Tuning a minibinder against the DNA-binding protein HU

The target is the DNA-binding protein HU from Bacteroidales.

Target sequence: MTKADIINEIAIQTGIQKKDVSVVVESFMETIKGSLLDKKDNVYLRGFGSFIIKHRAAKTARNIAKNTTITIAAHDLPCFKPAKSFVESMRGEQ

Starting minibinder: MRRVIRALARALMTEALRRVGLEEDAERFVRALESGDPRGMLRDGERIQERLERRIDEAGGEERRRLLEALFDASFALFFAVMYFMMS

Modelled complex:
């Protein structure tokens, strides 16, 4: 199952042309990935939430076969955090 | 358009988690999404991200790369699910 298969299913369900669905979906996701990965900038979508980057420190690991130390590189973890106002509205004030 | 957004959230979560063997987690999220249960959707989406984060922290090499891609897709799925419920 590929991204193209998912886009085709959405196009069938909506009646929107597959190419238009593909352009919007891929451009949206690539733009956010670029902000997080390349620019190291969070994406704040007021009212909806935020795409943030969590920084994980580098880890030192031993390569037993070579009896050497290798560094597992610091890396970034993406996370979507829903807006607090949305979460609060869902907490069953009902 | 709401149906498009819901379908996207479902497809992204299902595919992302199938690739890493978390199909049960995806089914719970989708059930909450499609039954109109925003509290369940939020709970399950958060748990999915946390589980993927823990697996990434314990993984290396190709497995970590696959898990990171799944985490991106799950995060997008959660965003689209939030959007879906806000469009009501």
């Amino acid at each position: 199952m590929t991204k193209a298969d998912i886009i085709n299913e959405i196009a069938i369900q909506t009646g929107i042309q597959k190419k238009d669905v593909s352009v919007v979906v891929e451009s949206f996701m690539e733009t956010i990935k670029g902000s997080l990965l390349d620019k190291k900038d969070n994406v704040y979508l007021r009212g909806f939430g935020s795409f943030i980057i969590k920084h994980r420190a580098a880890k030192t690991a031993r390569n037993i076969a070579k009896n050497t130390t290798i560094t597992i590189a610091a890396h970034d973890l993406p996370c979507f955090k829903p807006a607090k106002s949305f979460v609060e509205s869902m907490r069953g004030e009902q | 358009m709401r149906r498009v957004i819901r379908a996207l959230a479902r497809a992204l979560m299902t595919e992302a988690l199938r690739r890493v063997g978390l199909e049960e987690d995806a089914e719970r999220f989708v059930r909450a999404l499609e039954s109109g249960d925003p509290r369940g959707m939020l709970r399950d989406g958060e748990r999915i991200q946390e589980r993927l984060e823990r697996r990434i922290d314990e993984a290396g090499g190709e497995e970590r790369r696959r898990l990171l891609e799944a985490l991106f897709d799950a995060s997008f799925a959660l965003f689209f699910a939030v959007m879906y419920f806000m469009m009501s």

The structures here are computed rather than measured, so every effect on binding is a prediction.

The first mutant combines G45P and L78Y, and it ranks better than the starting design. Position 78, in the binder's fourth helix, lies against the target's Phe80 and Pro82 as either leucine or tyrosine, but an aromatic ring may offer them a broader surface. Position 45, in the third helix, has no lasting contact with the target before or after. Neither change is tested alone, so the credit cannot be divided. Both carry forward, and this mutant becomes the baseline, the design to beat.

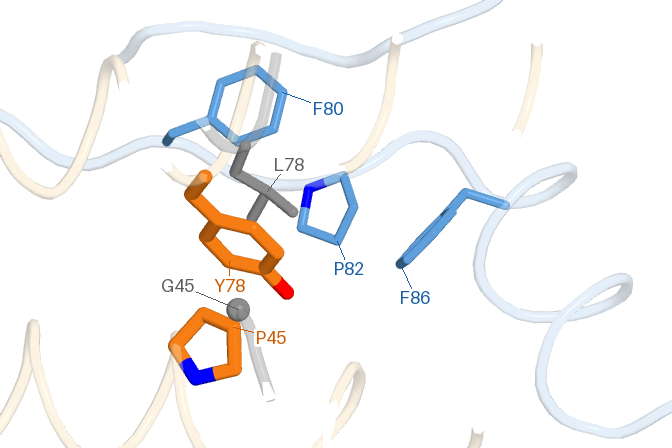
L78Y and G45P near the target's Phe80, Pro82 and Phe86, with old side chains in gray, new ones in orange and target residues in blue. Dashes in these pictures mark polar contacts in a single prediction; only those that persist from model to model count as bonds in the text.

Together, I56L, R64I and F72W are predicted to diminish binding. Each new side chain actually adds contact: Leu56 reaches the target's His75 as well as Leu77, Ile64 settles against the His75 that arginine only grazed, and Trp72 adds the target's Leu36 and Ile53 to Lys33, Leu37 and Pro78. Meanwhile, the binder's Asp57 loses a hydrogen bond to His75, and its Gln49 switches backbone partners from the target's Phe80 to Pro78. The extra bulk may disturb the fit, though no single change can be blamed. The baseline stays.

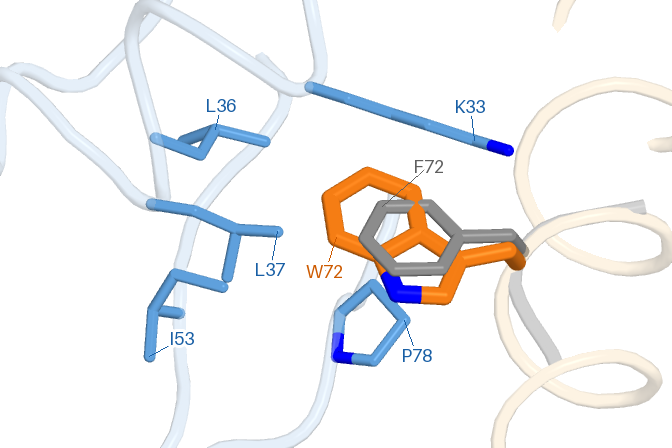
F72W with the target's Lys33, Leu36, Leu37, Ile53 and Pro78.

With V4L, F79W and F85L, predicted affinity decreases sharply, and the set is dropped. The binder's Phe79, in the fourth helix, sits among the target's Phe28, Leu45, Phe48, Phe51 and Phe80. Tryptophan loses Phe48, perhaps because its larger ring must sit differently in this hydrophobic cluster. Leu85 keeps the target's Phe86 but no longer reaches Met90, while Leu4, in the first helix, keeps the target's Glu9 and Ile10 but gives up Ile6. Any of these could contribute.

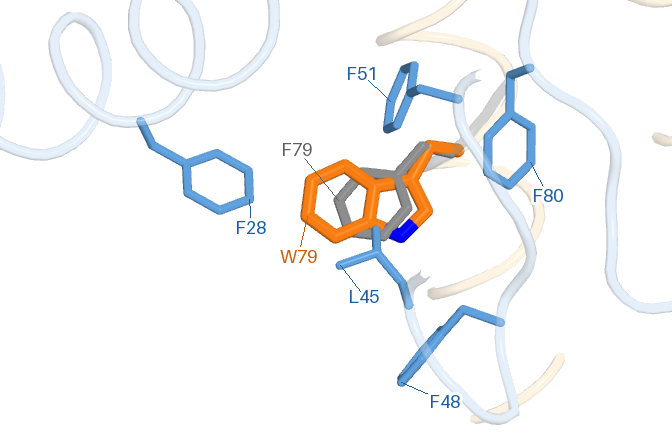
F79W among the target's Phe28, Leu45, Phe48, Phe51 and Phe80.

The mutant carrying E46I, E53I and F72N ranks far worse and is set aside. The binder's Glu53, in the third helix, forms salt bridges with the target's Lys54 and Arg56. Isoleucine cannot, and it retains only the contact with Leu77. Asn72 keeps the target's Lys33 but loses Leu37 and Pro78, nonpolar partners poorly suited to a small amide. Position 46 goes from brushing the target's Phe80 and Pro82 to no regular contact. The losses at 53 and 72 are both plausible causes.

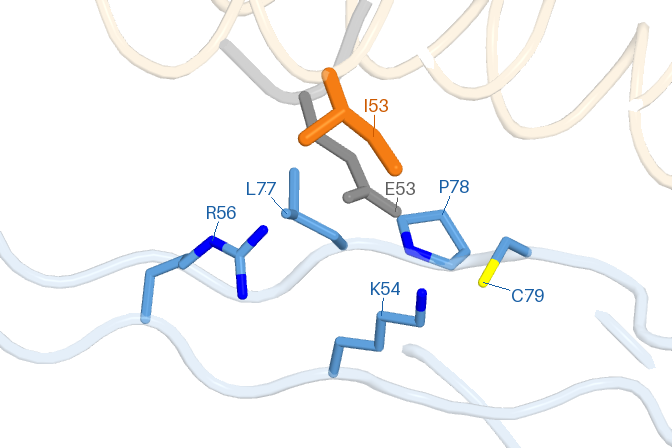
E53I beside the target's Lys54, Arg56, Leu77, Pro78 and Cys79.

On its own, V82R is predicted to be strongly deleterious. The binder's Val82, in the fourth helix, nestles among the target's Phe48, Phe80 and Phe86. The mutant cannot be placed on the target with confidence, so there are no new contacts to interpret. A long, charged side chain is probably hard to accommodate where a small hydrophobic one fits between aromatic rings. Valine stays.

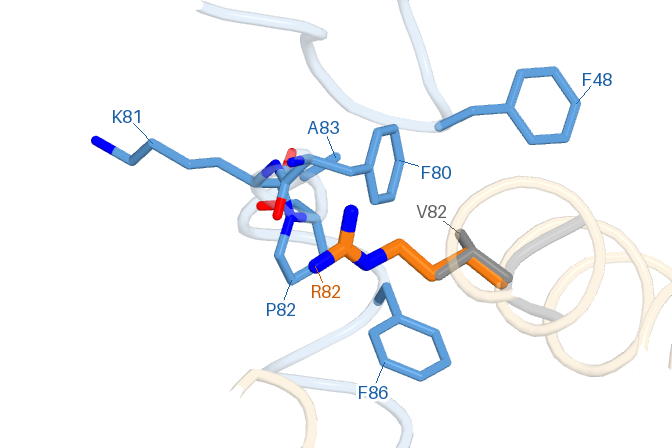
V82R laid onto the baseline's pose, with the target's Phe48, Phe80, Lys81, Pro82, Ala83 and Phe86.

M41V also ranks far below the baseline. The binder's Met41, in the third helix, only skims the target's Phe86 and Met90, and valine makes no consistent contact. Nearby, the binder's Tyr78 loses the target's Pro82 and its Leu42 loses Arg91. These shifts hardly explain so large an effect. Methionine may support the binder's own structure, where a short, branched valine would fill less space and suit a helix less well, so it is kept.

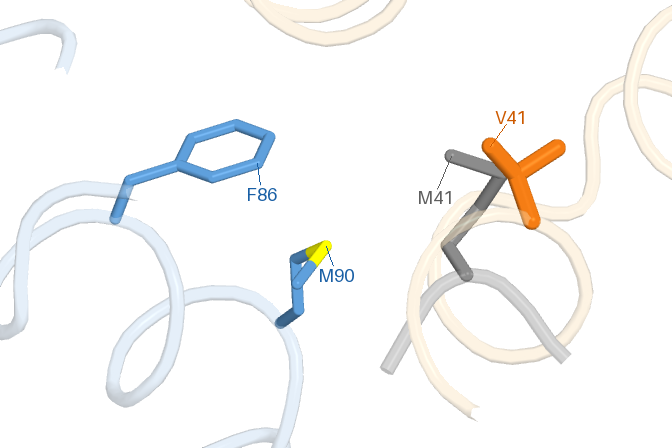
M41V near the target's Phe86 and Met90.

Next comes V4L by itself, and predicted affinity increases. As before, Leu4 rests against the target's Glu9 and Ile10 and lets go of Ile6. Elsewhere, the binder's Phe80 gains contact with the target's Phe28. The local contacts give no clear reason for the gain, though leucine generally suits a helix better than valine. This result suggests that the earlier triple mutant suffered from F79W, F85L or both. V4L joins the baseline.

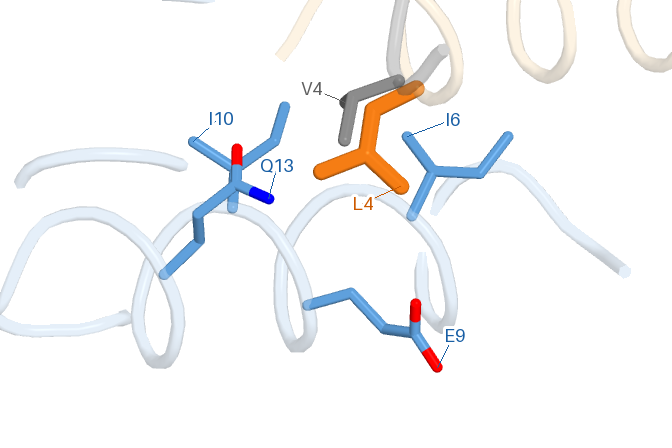
V4L alongside the target's Ile6, Glu9, Ile10 and Gln13.

Pairing L4G with S75F is predicted to diminish binding greatly. Glycine has no side chain to lay against the target's Glu9 and Ile10, leaving a backbone hydrogen bond to Gln13. In the fourth helix, Ser75 touches the target's Phe51, whereas Phe75 meets Pro78, Cys79 and Phe80. The binder's Gln49 also loses its hydrogen bond to the target's Phe80 backbone. A weakened first helix and a bulky ring beside the target's strand could each be costly, and neither change is kept.

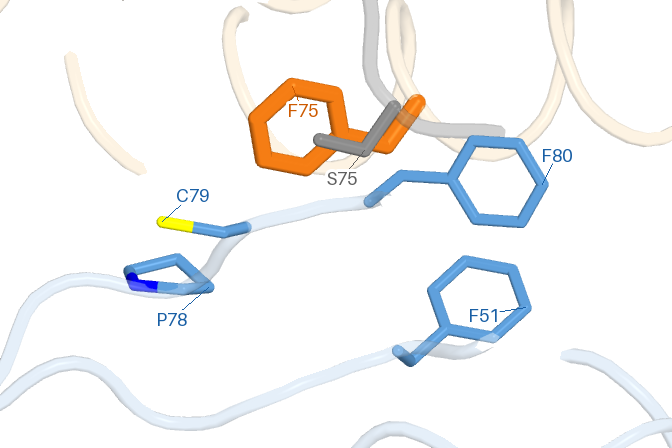
S75F with the target's Phe51, Pro78, Cys79 and Phe80.

Y78H gives a mutant that ranks worse. Histidine touches the same target residues as tyrosine, Phe80 and Pro82, but its smaller, more polar ring probably covers them less well. The hydrogen bond from the binder's Gln49 to the target's Phe80 backbone disappears here too. Tyrosine remains in the baseline.

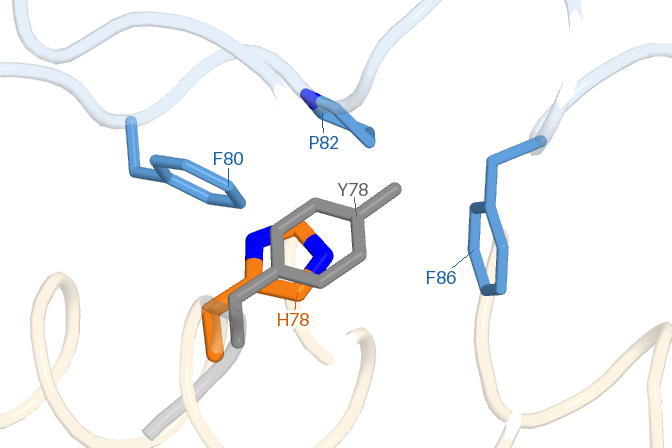
Y78H against the target's Phe80, Pro82 and Phe86.

Predicted affinity decreases with F79L as well. Leucine still meets the target's Phe28, Leu45, Phe51 and Phe80 but loses Phe48, just as tryptophan did. With both a larger and a smaller side chain missing the same partner, phenylalanine appears to have the shape that spans this cluster, and it stays.

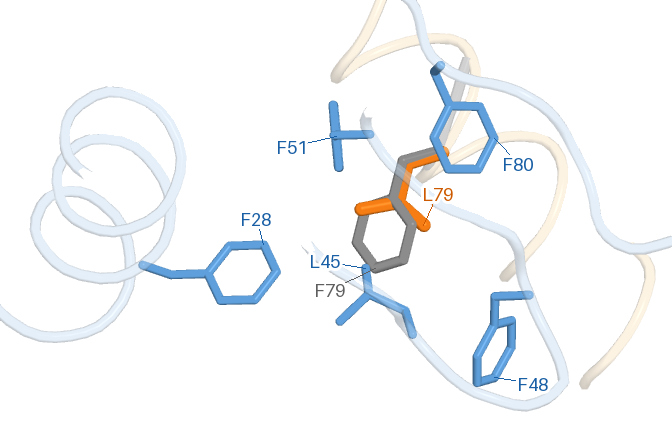
F79L among the target's Phe28, Leu45, Phe48, Phe51 and Phe80.

The change D44E is predicted to be neutral. This position in the binder's third helix has no sustained contact with the target as either residue, and lengthening the side chain preserves its charge. The baseline keeps aspartate.

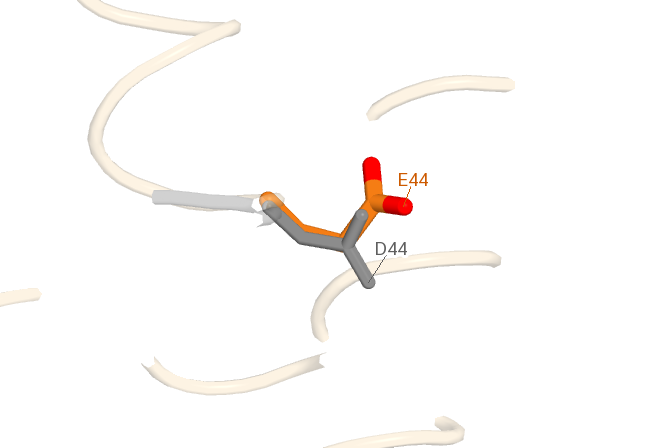
D44E, with no target residue close enough to be drawn.

S75P ranks far worse and is discarded. Proline keeps the contact with the target's Phe51 and adds Cys79 and Phe80, but it lacks a backbone amide hydrogen and may bend the binder's fourth helix. Losses in the third helix fit such a distortion: Gln49 drops its hydrogen bond to the target's Phe80, Glu53 its salt bridge to Lys54, and Ile56 its contact with Leu77.

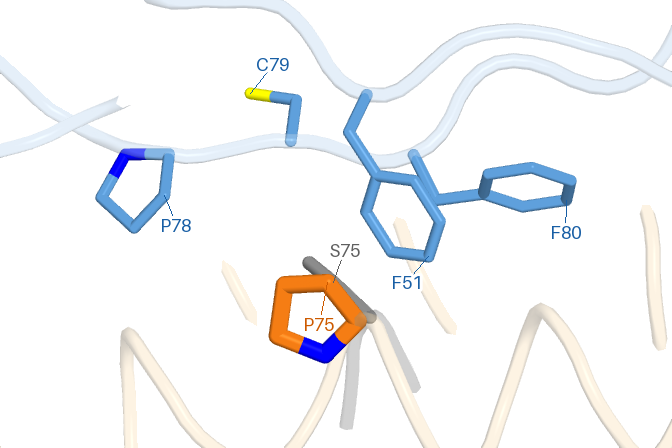
S75P with the target's Phe51, Pro78, Cys79 and Phe80.

V30T leaves the ranking essentially unchanged. Position 30 lies in the binder's second helix, and neither valine nor the similarly shaped threonine engages the target with any regularity. The baseline is unaltered.

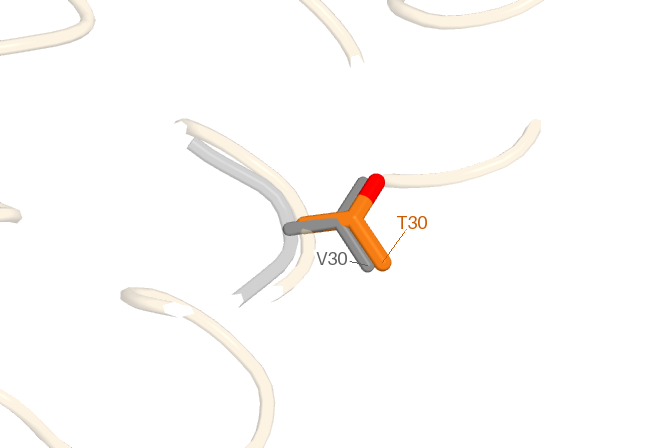
V30T, with no target residue near enough to appear.

F72L is likewise predicted to be about neutral. Leucine holds on to the target's Lys33 and Pro78 and loses Leu37, while the binder's Gln49 and Ser75 both pick up the target's Cys79. An aromatic ring therefore seems dispensable here, at least when the replacement is hydrophobic and still reaches Pro78, which asparagine did not. With no gain, the baseline retains Phe72.

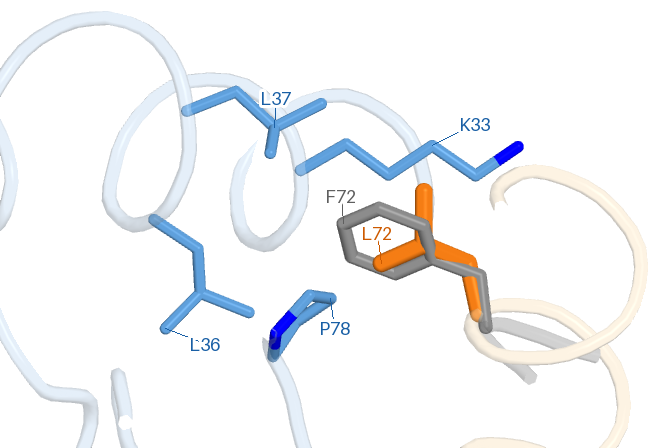
F72L beside the target's Lys33, Leu36, Leu37 and Pro78.

The combination of V30T, E53Q and S75Q is predicted to boost binding. Thr30 still sits clear of the target and was neutral alone, which points toward the glutamines without separating them. Gln53 gives up the salt bridges to the target's Lys54 and Arg56, keeps Leu77 and forms a hydrogen bond to the backbone of Pro78. Gln75 leaves the target's Phe51 to lie along Pro78, Cys79 and Phe80, and it too bonds to the Pro78 backbone.

The comparison with earlier mutants is useful. Ile53 lost the same salt bridges, and Phe75 touched the same stretch of the target, but neither side chain can form a hydrogen bond. Glutamine's flexible arm and amide tip seem well matched to a strand with backbone groups available. All three changes enter the baseline.

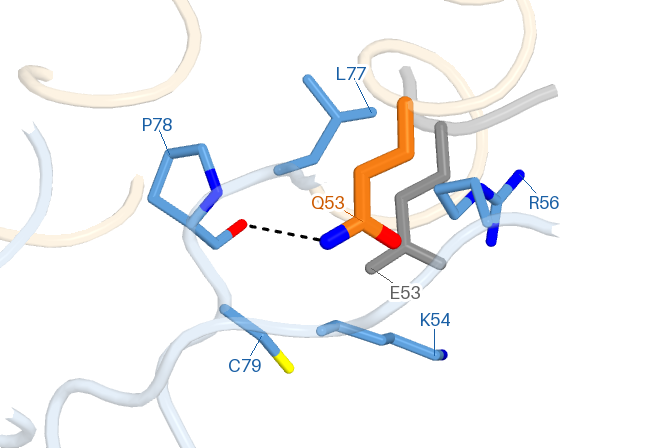
E53Q with the target's Lys54, Arg56, Leu77, Pro78 and Cys79.

Making L42F and E58D together is predicted to be strongly deleterious. In the binder's third helix, Phe42 adds the target's Pro82 and Phe86 to the Val87 and Met90 that leucine already touches, while the shorter Asp58 all but loses the target's Ile72. The binder's Phe80 also parts from the target's Phe28, and its Met86 from Ser85. The larger ring may push the neighboring helix out of place, but its effect cannot be separated from that of E58D. Both are dropped.

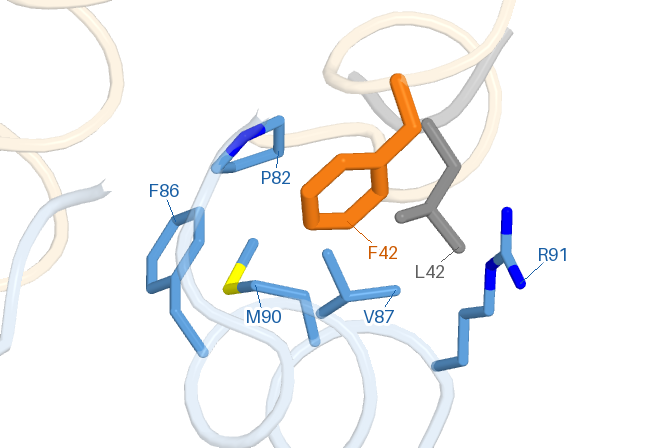
L42F against the target's Pro82, Phe86, Val87, Met90 and Arg91.

The best design overall is thus the baseline carrying V4L, V30T, G45P, E53Q, S75Q and L78Y. It ranks far better than the starting design, and its interface is predicted with confidence.

Final minibinder: MRRLIRALARALMTEALRRVGLEEDAERFTRALESGDPRGMLRDPERIQERLQRRIDEAGGEERRRLLEALFDAQFAYFFAVMYFMMS

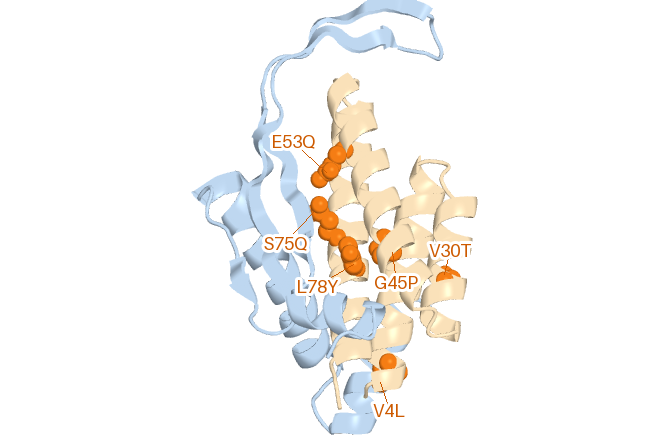
The whole final complex, with the target in pale blue, the binder in pale orange and side chains that differ from the start as orange spheres.

The predictions favor a binder whose fourth helix fits hydrophobic side chains closely into the target's phenylalanine-rich surface. That means phenylalanine at binder position 79, a small nonpolar residue such as valine at 82, and tyrosine at 78 over the target's Phe80 and Pro82. Position 72 accepts phenylalanine or leucine. The binder's Phe76, Met83, Phe85 and Met86 extend this surface, although none was varied alone. At the edges, the models favor leucine at 4 against the target's Ile10, and keeping Met41 and Leu42 near its Met90.

Along the target's strand from Leu77 to Phe80, the favored chemistry is polar, with the binder's Gln49, Gln53 and Gln75 forming hydrogen bonds to the backbone. Conservative changes at binder positions 30 and 44 make little predicted difference. The predictions argue against arginine at 82, proline at 75, valine at 41, histidine at 78 and resizing the side chain at 79. They also give no reason to add bulk simply to touch more of the target, since several mutants that did so ranked worse.